# Reshaping a minibinder against a Mycobacteroides glutaredoxin family protein

The starting design was a 66-residue minibinder that laid its second and third helices against a mostly helical face of the target, a glutaredoxin family protein from Mycobacteroides.

Target sequence: MSDIVIYTSLVCHRCRAVKWHLDKLGVEYKEVRADLDAEARDLLLVKGYREVPVTRIGEEWIDGYRPDDLGAAVAALKGAA

Starting binder sequence: SSMFDRLVNYAIRRFKKFGIPVDRSEIRTAEDFFDAGMAGMKRAGSGDDAAMNFLVNMQDRILAHQ

A model of the two together, with the target as the first chain:
């Protein structure tokens, strides 16, 4: 199970911003296209997320482009190792 | 000029203050704008969150007028 997963869609400028930020932080992540993956879409809806991007970092879930929250979650994940 | 043109020209002036040159001639659509902004940030070697926040917010404004 990947430690970092970003849920995206085909046309999504905020998704591109989140991927840019994760790349800058130097972390590896898996991208899941929620517009092509019904199980992923349903998971997001059950959790109350109606729009992408949604990023899971360890056990943290972050919606939208929120660079401070993304950075803090990455730091927490690395610190727990 | 159109609202699209005004927003794009404004955004380019602001990117210049970030040190991010963007070529207006490469921007015909809202998608071109975001691509041009990303390319400009890459060329400048800037990882500035403020510039990315500005790019994201300007894309929202441009799309609202499409």
């Amino acid at each position: 199970m990947s430690d970092i997963v970003i849920y995206t869609s085909l046309v999504c400028h905020r998704c591109r911003a989140v991927k840019w930020h994760l790349d800058k932080l130097g972390v590896e992540y898996k991208e899941v296209r929620a517009d092509l993956d019904a199980e992923a879409r349903d998971l997001l809806l059950v959790k109350g997320y109606r729009e992408v991007p949604v990023t899971r970092i360890g056990e943290e879930w972050i919606d939208g482009y929120r660079p401070d929250d993304l950075g803090a979650a990455v730091a927490a994940l690395k610190g727990a190792a | 000029s159109s609202m699209f043109d005004r927003l794009v020209n404004y955004a380019i002036r602001r990117f210049k203050k970030f040190g991010i040159p963007v070529d207006r001639s490469e921007i015909r659509t809202a998608e071109d704008f975001f691509d041009a902004g990303m390319a400009g940030m890459k060329r400048a070697g800037s990882g500035d969150d403020a510039a990315m926040n500005f790019l994201v917010n300007m894309q929202d404004r441009i799309l609202a007028h499409q």

All structures and outcomes here were computed, with each design judged at its predicted interface, and none was measured.

On binder helix 2, F34 rested against target H13 and R16, D35 formed a salt bridge with R16, and M38 and M41 leaned on target W20. On binder helix 3, D49 made a hydrogen bond to target H21 and a salt bridge with target K24, while touching the target's P67 and lying near its like-charged D68. Farther along, binder M52 sat among target A17, W20 and Y65, and binder V56 and Q59 met target R14 and H13, respectively. Binder D60 hydrogen-bonded to that histidine and formed a salt bridge with that arginine.

## 1. G47L/V56K

For the binder changes G47L/V56K, the model expected binding to fall sharply. Binder G47, in a loop, had grazed target W20 and K24, and V56 had lain against target R14. The variant could not be placed reliably and was dropped. A lysine beside that arginine might be repelled, but the two changes could not be judged separately.

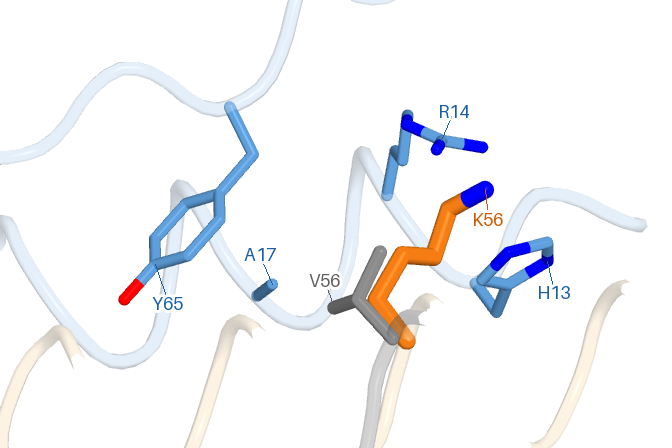
V56K, with the variant laid onto the earlier pose, showing the old side chain in gray, the new one in orange, and target H13, R14, A17 and Y65 in blue. Here and below, any dashes link polar atoms that lie close in one sampled model; the text follows the consensus of the predictions, so the two can differ.

## 2. D60W

The D60W variant was predicted to bind far less strongly than the running best, still the starting design. No trustworthy pose emerged. Tryptophan removed the carboxylate that had engaged target H13 and R14 and added a bulky ring, and either could have contributed.

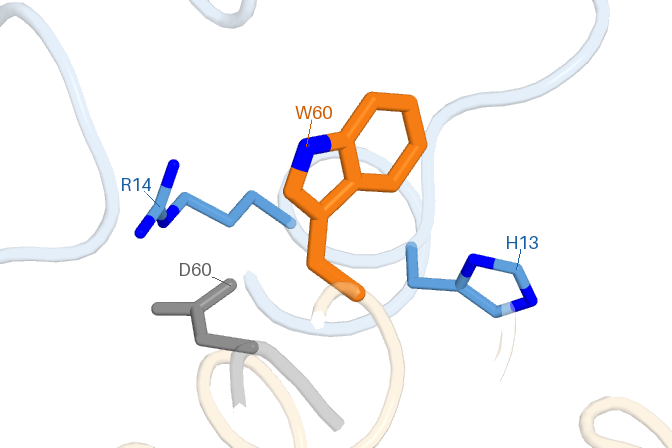
Binder D60W beside target H13 and R14.

## 3. G47D

Following G47D, the modelled complex was more stable, and the change was kept. Where glycine had only brushed the target, aspartate lay against target K24 and made a backbone hydrogen bond with it. Binder D49 also lost its contact with target P67 and its closeness to target D68. A better anchored loop and less repulsion between acids may both have helped.

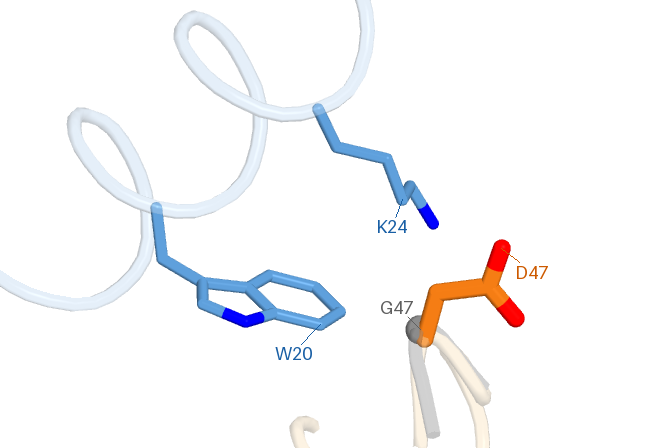
Binder G47D with target W20 and K24.

## 4. M41W

For M41W, the model expected a large drop in binding, so methionine stayed. Tryptophan still touched target W20, and binder N53 gained a contact with target Y65, so the contacts did not explain the loss. The rigid indole may simply have been too large for the space beside W20.

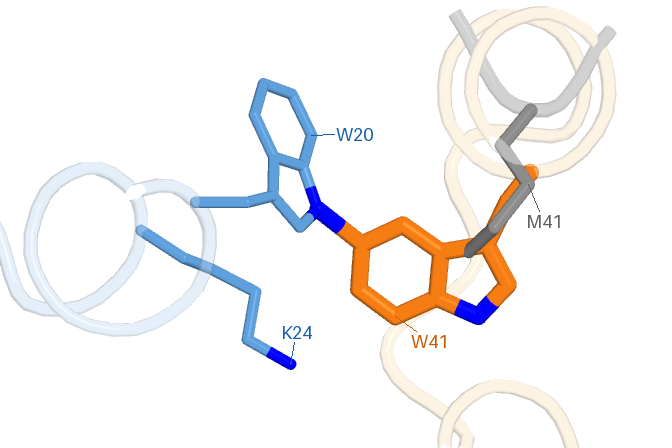
Binder M41W near target W20 and K24.

## 5. D49E/V56P

Predicted binding of D49E/V56P was much weaker than that of the running best, and neither change was kept. Binder D49 had paired with target K24, and V56 had contacted target R14 and Y65, but the variant had no dependable placement. Proline, which lacks a backbone amide hydrogen, could have disrupted helix 3, although the longer glutamate could not be cleared of blame.

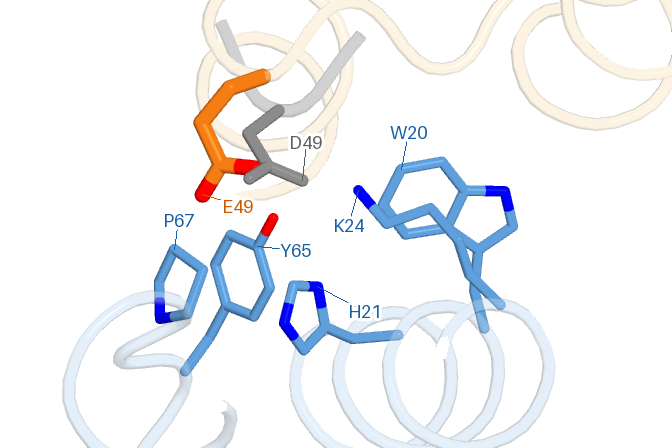
Binder D49E, with the variant laid onto the earlier pose, among target W20, H21, K24, Y65 and P67.

## 6. M52F

Following M52F, the computed complex was far less stable, and the change was discarded. Methionine had fitted among target A17, W20 and Y65, whereas the variant's position was uncertain. A flexible, unbranched chain could probably follow that surface in a way that a flat phenyl ring could not.

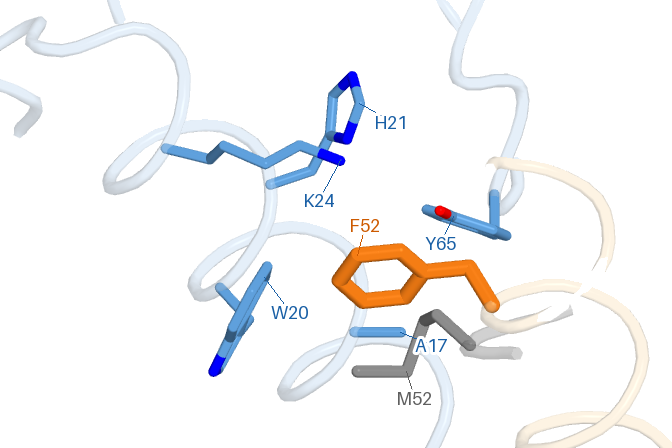
Binder M52F amid target A17, W20, H21, K24 and Y65.

## 7. D49T

For D49T, the model expected binding to rise, and it joined G47D in the running best. The salt bridge with target K24 became a hydrogen bond, the threonine touched target P67, and binder N53 gained a hydrogen bond to target Y65. With both a hydroxyl and a methyl group, threonine plausibly suited a spot between a lysine and a proline.

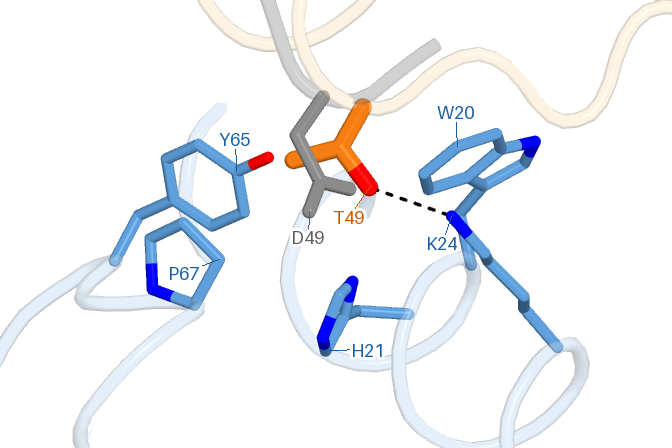
Binder D49T with target W20, H21, K24, Y65 and P67.

## 8. F34L

The F34L variant was predicted to bind much less strongly than the running best and was set aside. Leucine still reached target H13 and R16, and binder M38 picked up a contact with R16, so no lost partner accounted for the result. The aromatic face may have mattered, since it can lie against histidine and arginine more broadly than leucine can.

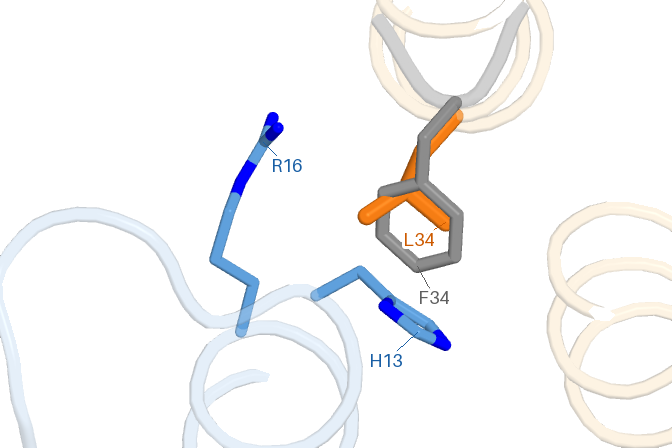
Binder F34L next to target H13 and R16.

## 9. D60V

Following D60V, the modelled complex was less stable, so aspartate remained. Valine made no consistent contact, giving up the hydrogen bond to target H13 and the salt bridge with target R14. A new hydrogen bond from binder Q59 to H13 apparently did not compensate. Together with round 2, this pointed to the value of the carboxylate.

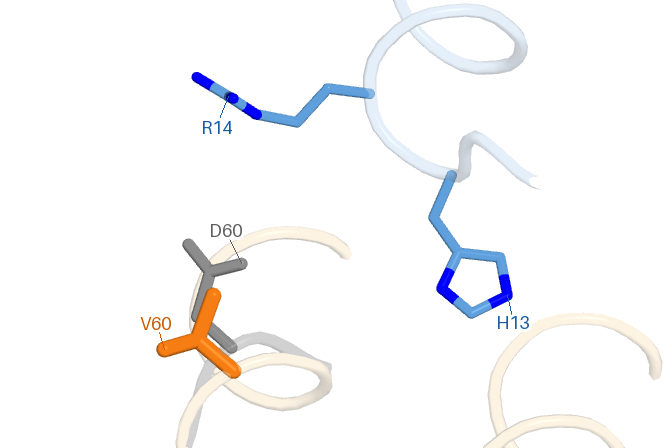
Binder D60V alongside target H13 and R14.

## 10. F34V/L63Y

For F34V/L63Y, the model expected binding to fall steeply, and both changes were dropped. Valine kept contact with target H13 but lost target R16, which binder M38 now touched. Binder Y63 lay against H13 and hydrogen-bonded to it, where leucine had hardly reached, while binder D60 lost its own bond to that histidine. Removing the ring at 34 was a likely cause given round 8, though the tyrosine may have added to the cost.

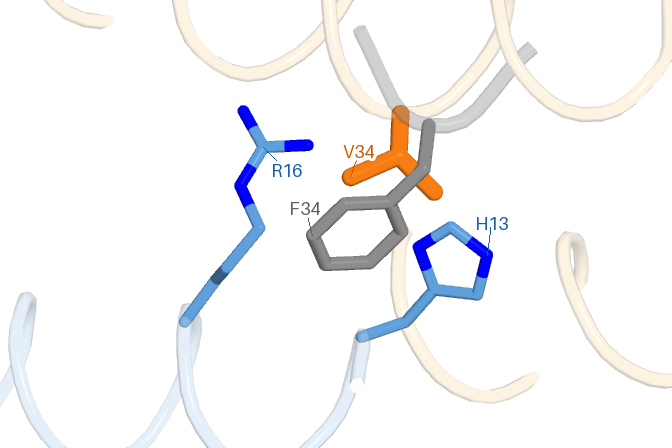
Binder F34V with target H13 and R16.

## 11. V56I

In the prediction, V56I bound less strongly than the running best, so valine stayed. Isoleucine kept the contacts with target R14 and Y65 and added target A17. However, the hydrogen bonds from binder T49 to target K24 and from binder N53 to Y65 disappeared, suggesting that the extra bulk nudged helix 3 out of position.

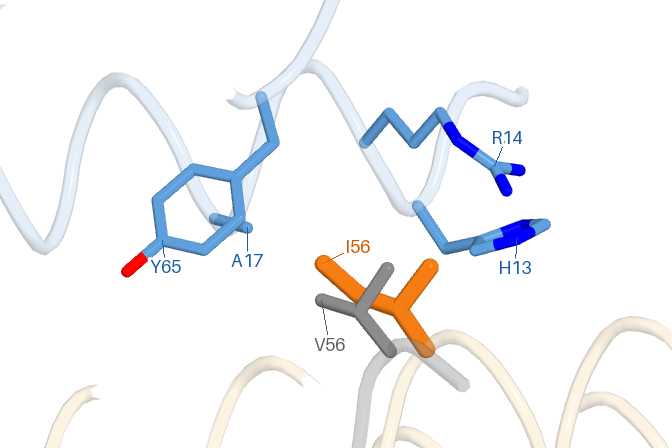
Binder V56I among target H13, R14, A17 and Y65.

## 12. D47K

Following D47K, the computed complex was about equally stable, and the running best retained aspartate. Lysine made the same backbone hydrogen bond and contact with target K24. Since reversing the charge mattered so little, the gain in round 3 probably did not come from charge attraction.

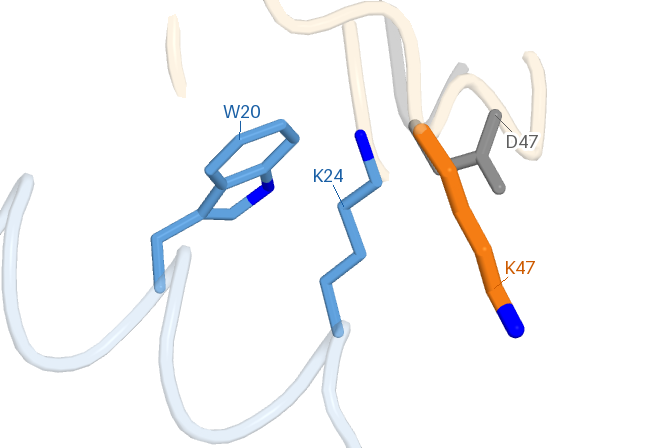
Binder D47K beside target W20 and K24.

## 13. F34Y

For F34Y, the model expected binding to hold roughly level, and phenylalanine stayed. Tyrosine preserved the contacts with target H13 and R16 and added a hydrogen bond to the H13 backbone, while binder M38 gained contact with R16. The additions brought no clear benefit, but the contrast with leucine supported a preference for an aromatic ring.

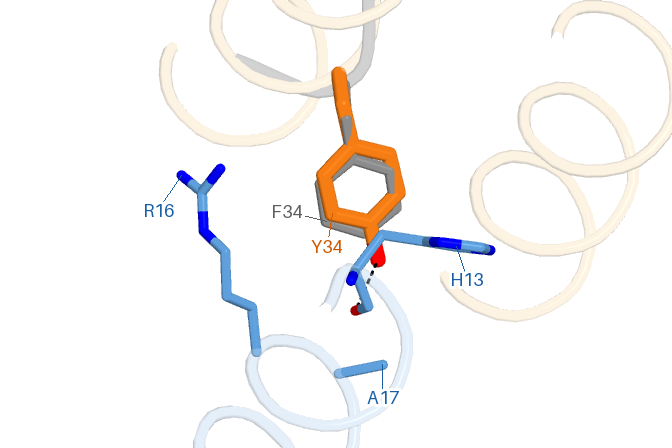
Binder F34Y near target H13, R16 and A17.

## 14. N53T/Q59M

The N53T/Q59M variant was predicted to bind more strongly than the running best, and both changes were carried forward. Threonine kept the hydrogen bond to target Y65 and also settled against that residue. Methionine lay on target H13 as glutamine had, and binder T49 gained contact with target H21. More nonpolar surface against these rings could explain the gain, but neither change was tested alone.

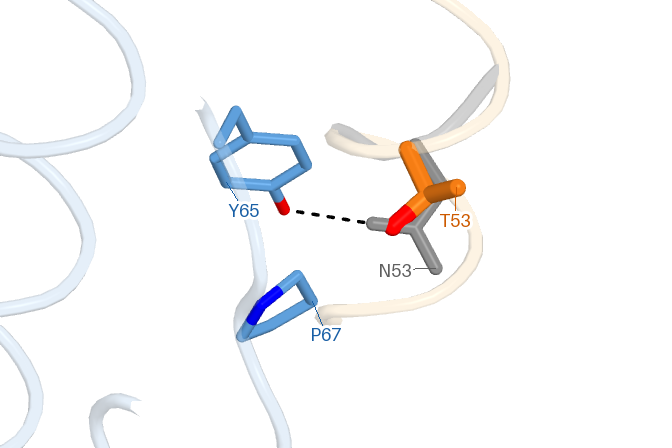
Binder N53T with target Y65 and P67.

## 15. M59Q/L63Q

Following M59Q/L63Q, the modelled complex was less stable, and the pair was rejected. Binder Q59 still touched target H13, Q63 lost the faint contact that leucine had made there, and binder T53 lost its hydrogen bond to target Y65. This fitted a benefit from methionine at 59, but the accompanying change kept it from being a clean test.

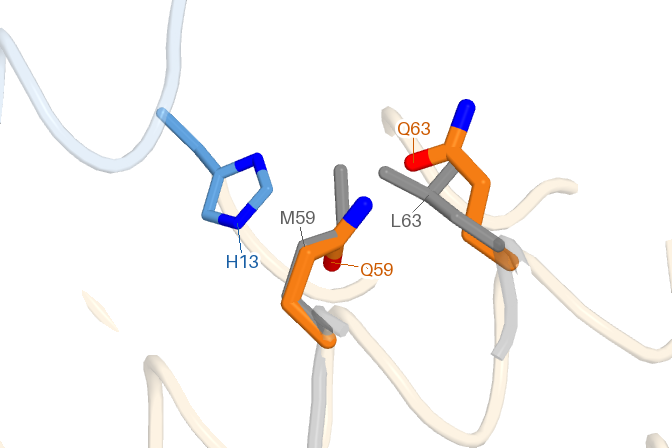
Binder M59Q/L63Q beside target H13.

## 16. D35P

For D35P, the model expected much weaker binding, so aspartate was retained. The salt bridge with target R16 dwindled to a glancing contact. Binder M41 also left target W20, which binder D48 now touched, and binder D47 let go of target K24. Proline may have distorted helix 2 as well as removing the charge.

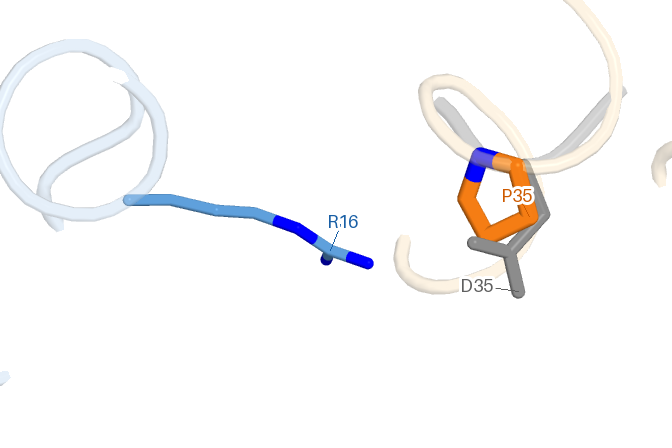
Binder D35P and target R16, with the old binder laid onto the new pose.

## 17. D35Y/M59R

Predicted binding of D35Y/M59R was weaker than that of the running best, which stood unchanged. Tyrosine rested on target R16 without the salt bridge, arginine kept methionine's contact with target H13, and binder V56 gained contact with target R14. The lost charge pair was a plausible cause, as was adding a positive charge near an arginine-rich surface.

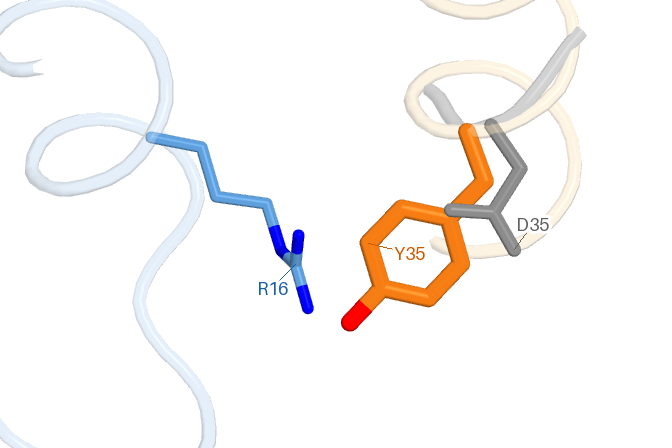
Binder D35Y next to target R16.

## 18. M41V

Following M41V, the computed complex was about as stable as the running best, and the change was not adopted. Valine still touched target W20, while binder M38 moved from W20 to target R16. Binder D47 lost its hold on target K24, but neighbouring D48 came against both W20 and K24, perhaps offsetting the losses.

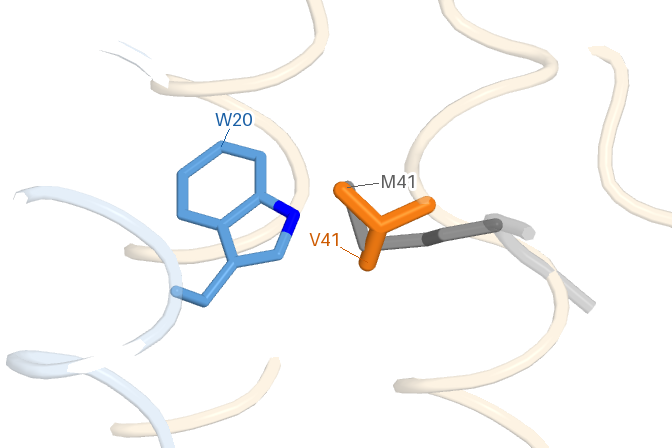
Binder M41V with target W20.

## The best design and what the target favors

The best design came from round 14 and carried G47D/D49T/N53T/Q59M. It was predicted to bind far better than the start, with a confidently modelled interface.

Final binder sequence: SSMFDRLVNYAIRRFKKFGIPVDRSEIRTAEDFFDAGMAGMKRAGSDDTAAMTFLVNMMDRILAHQ

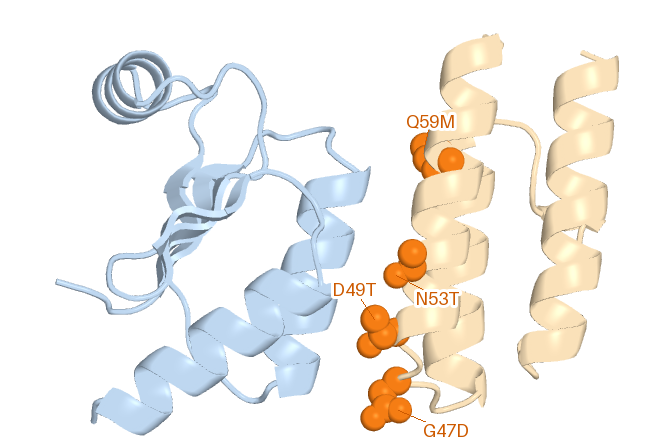
The whole final complex, with the target pale blue, the binder pale orange and the side chains that differ from the start as orange spheres.

Around target H13, R14 and R16, the predictions favored an aromatic ring at binder position 34, either phenylalanine or tyrosine, and aspartates at 35 and 60 to pair with the arginines. Against target W20 and Y65, they favored nonpolar binder side chains of modest bulk: methionine or valine at 41, methionine at 52 and valine at 56. Binder M38 also lay on W20 but was never varied.

Near target K24, the predictions preferred threonine to aspartate at binder position 49, and a residue at 47 that made the backbone hydrogen bond, with either charge serving. Binder T53 against target Y65 and binder M59 against target H13 were favored as a pair.

The predictions disfavored extra bulk at binder positions 41, 52 and 56, loss of the ring at 34, and replacement of the acids at 35 and 60. Variants that put proline into either contacting helix also fared badly. New contacts alone were a poor guide, because several variants gained them and were still predicted to bind less well.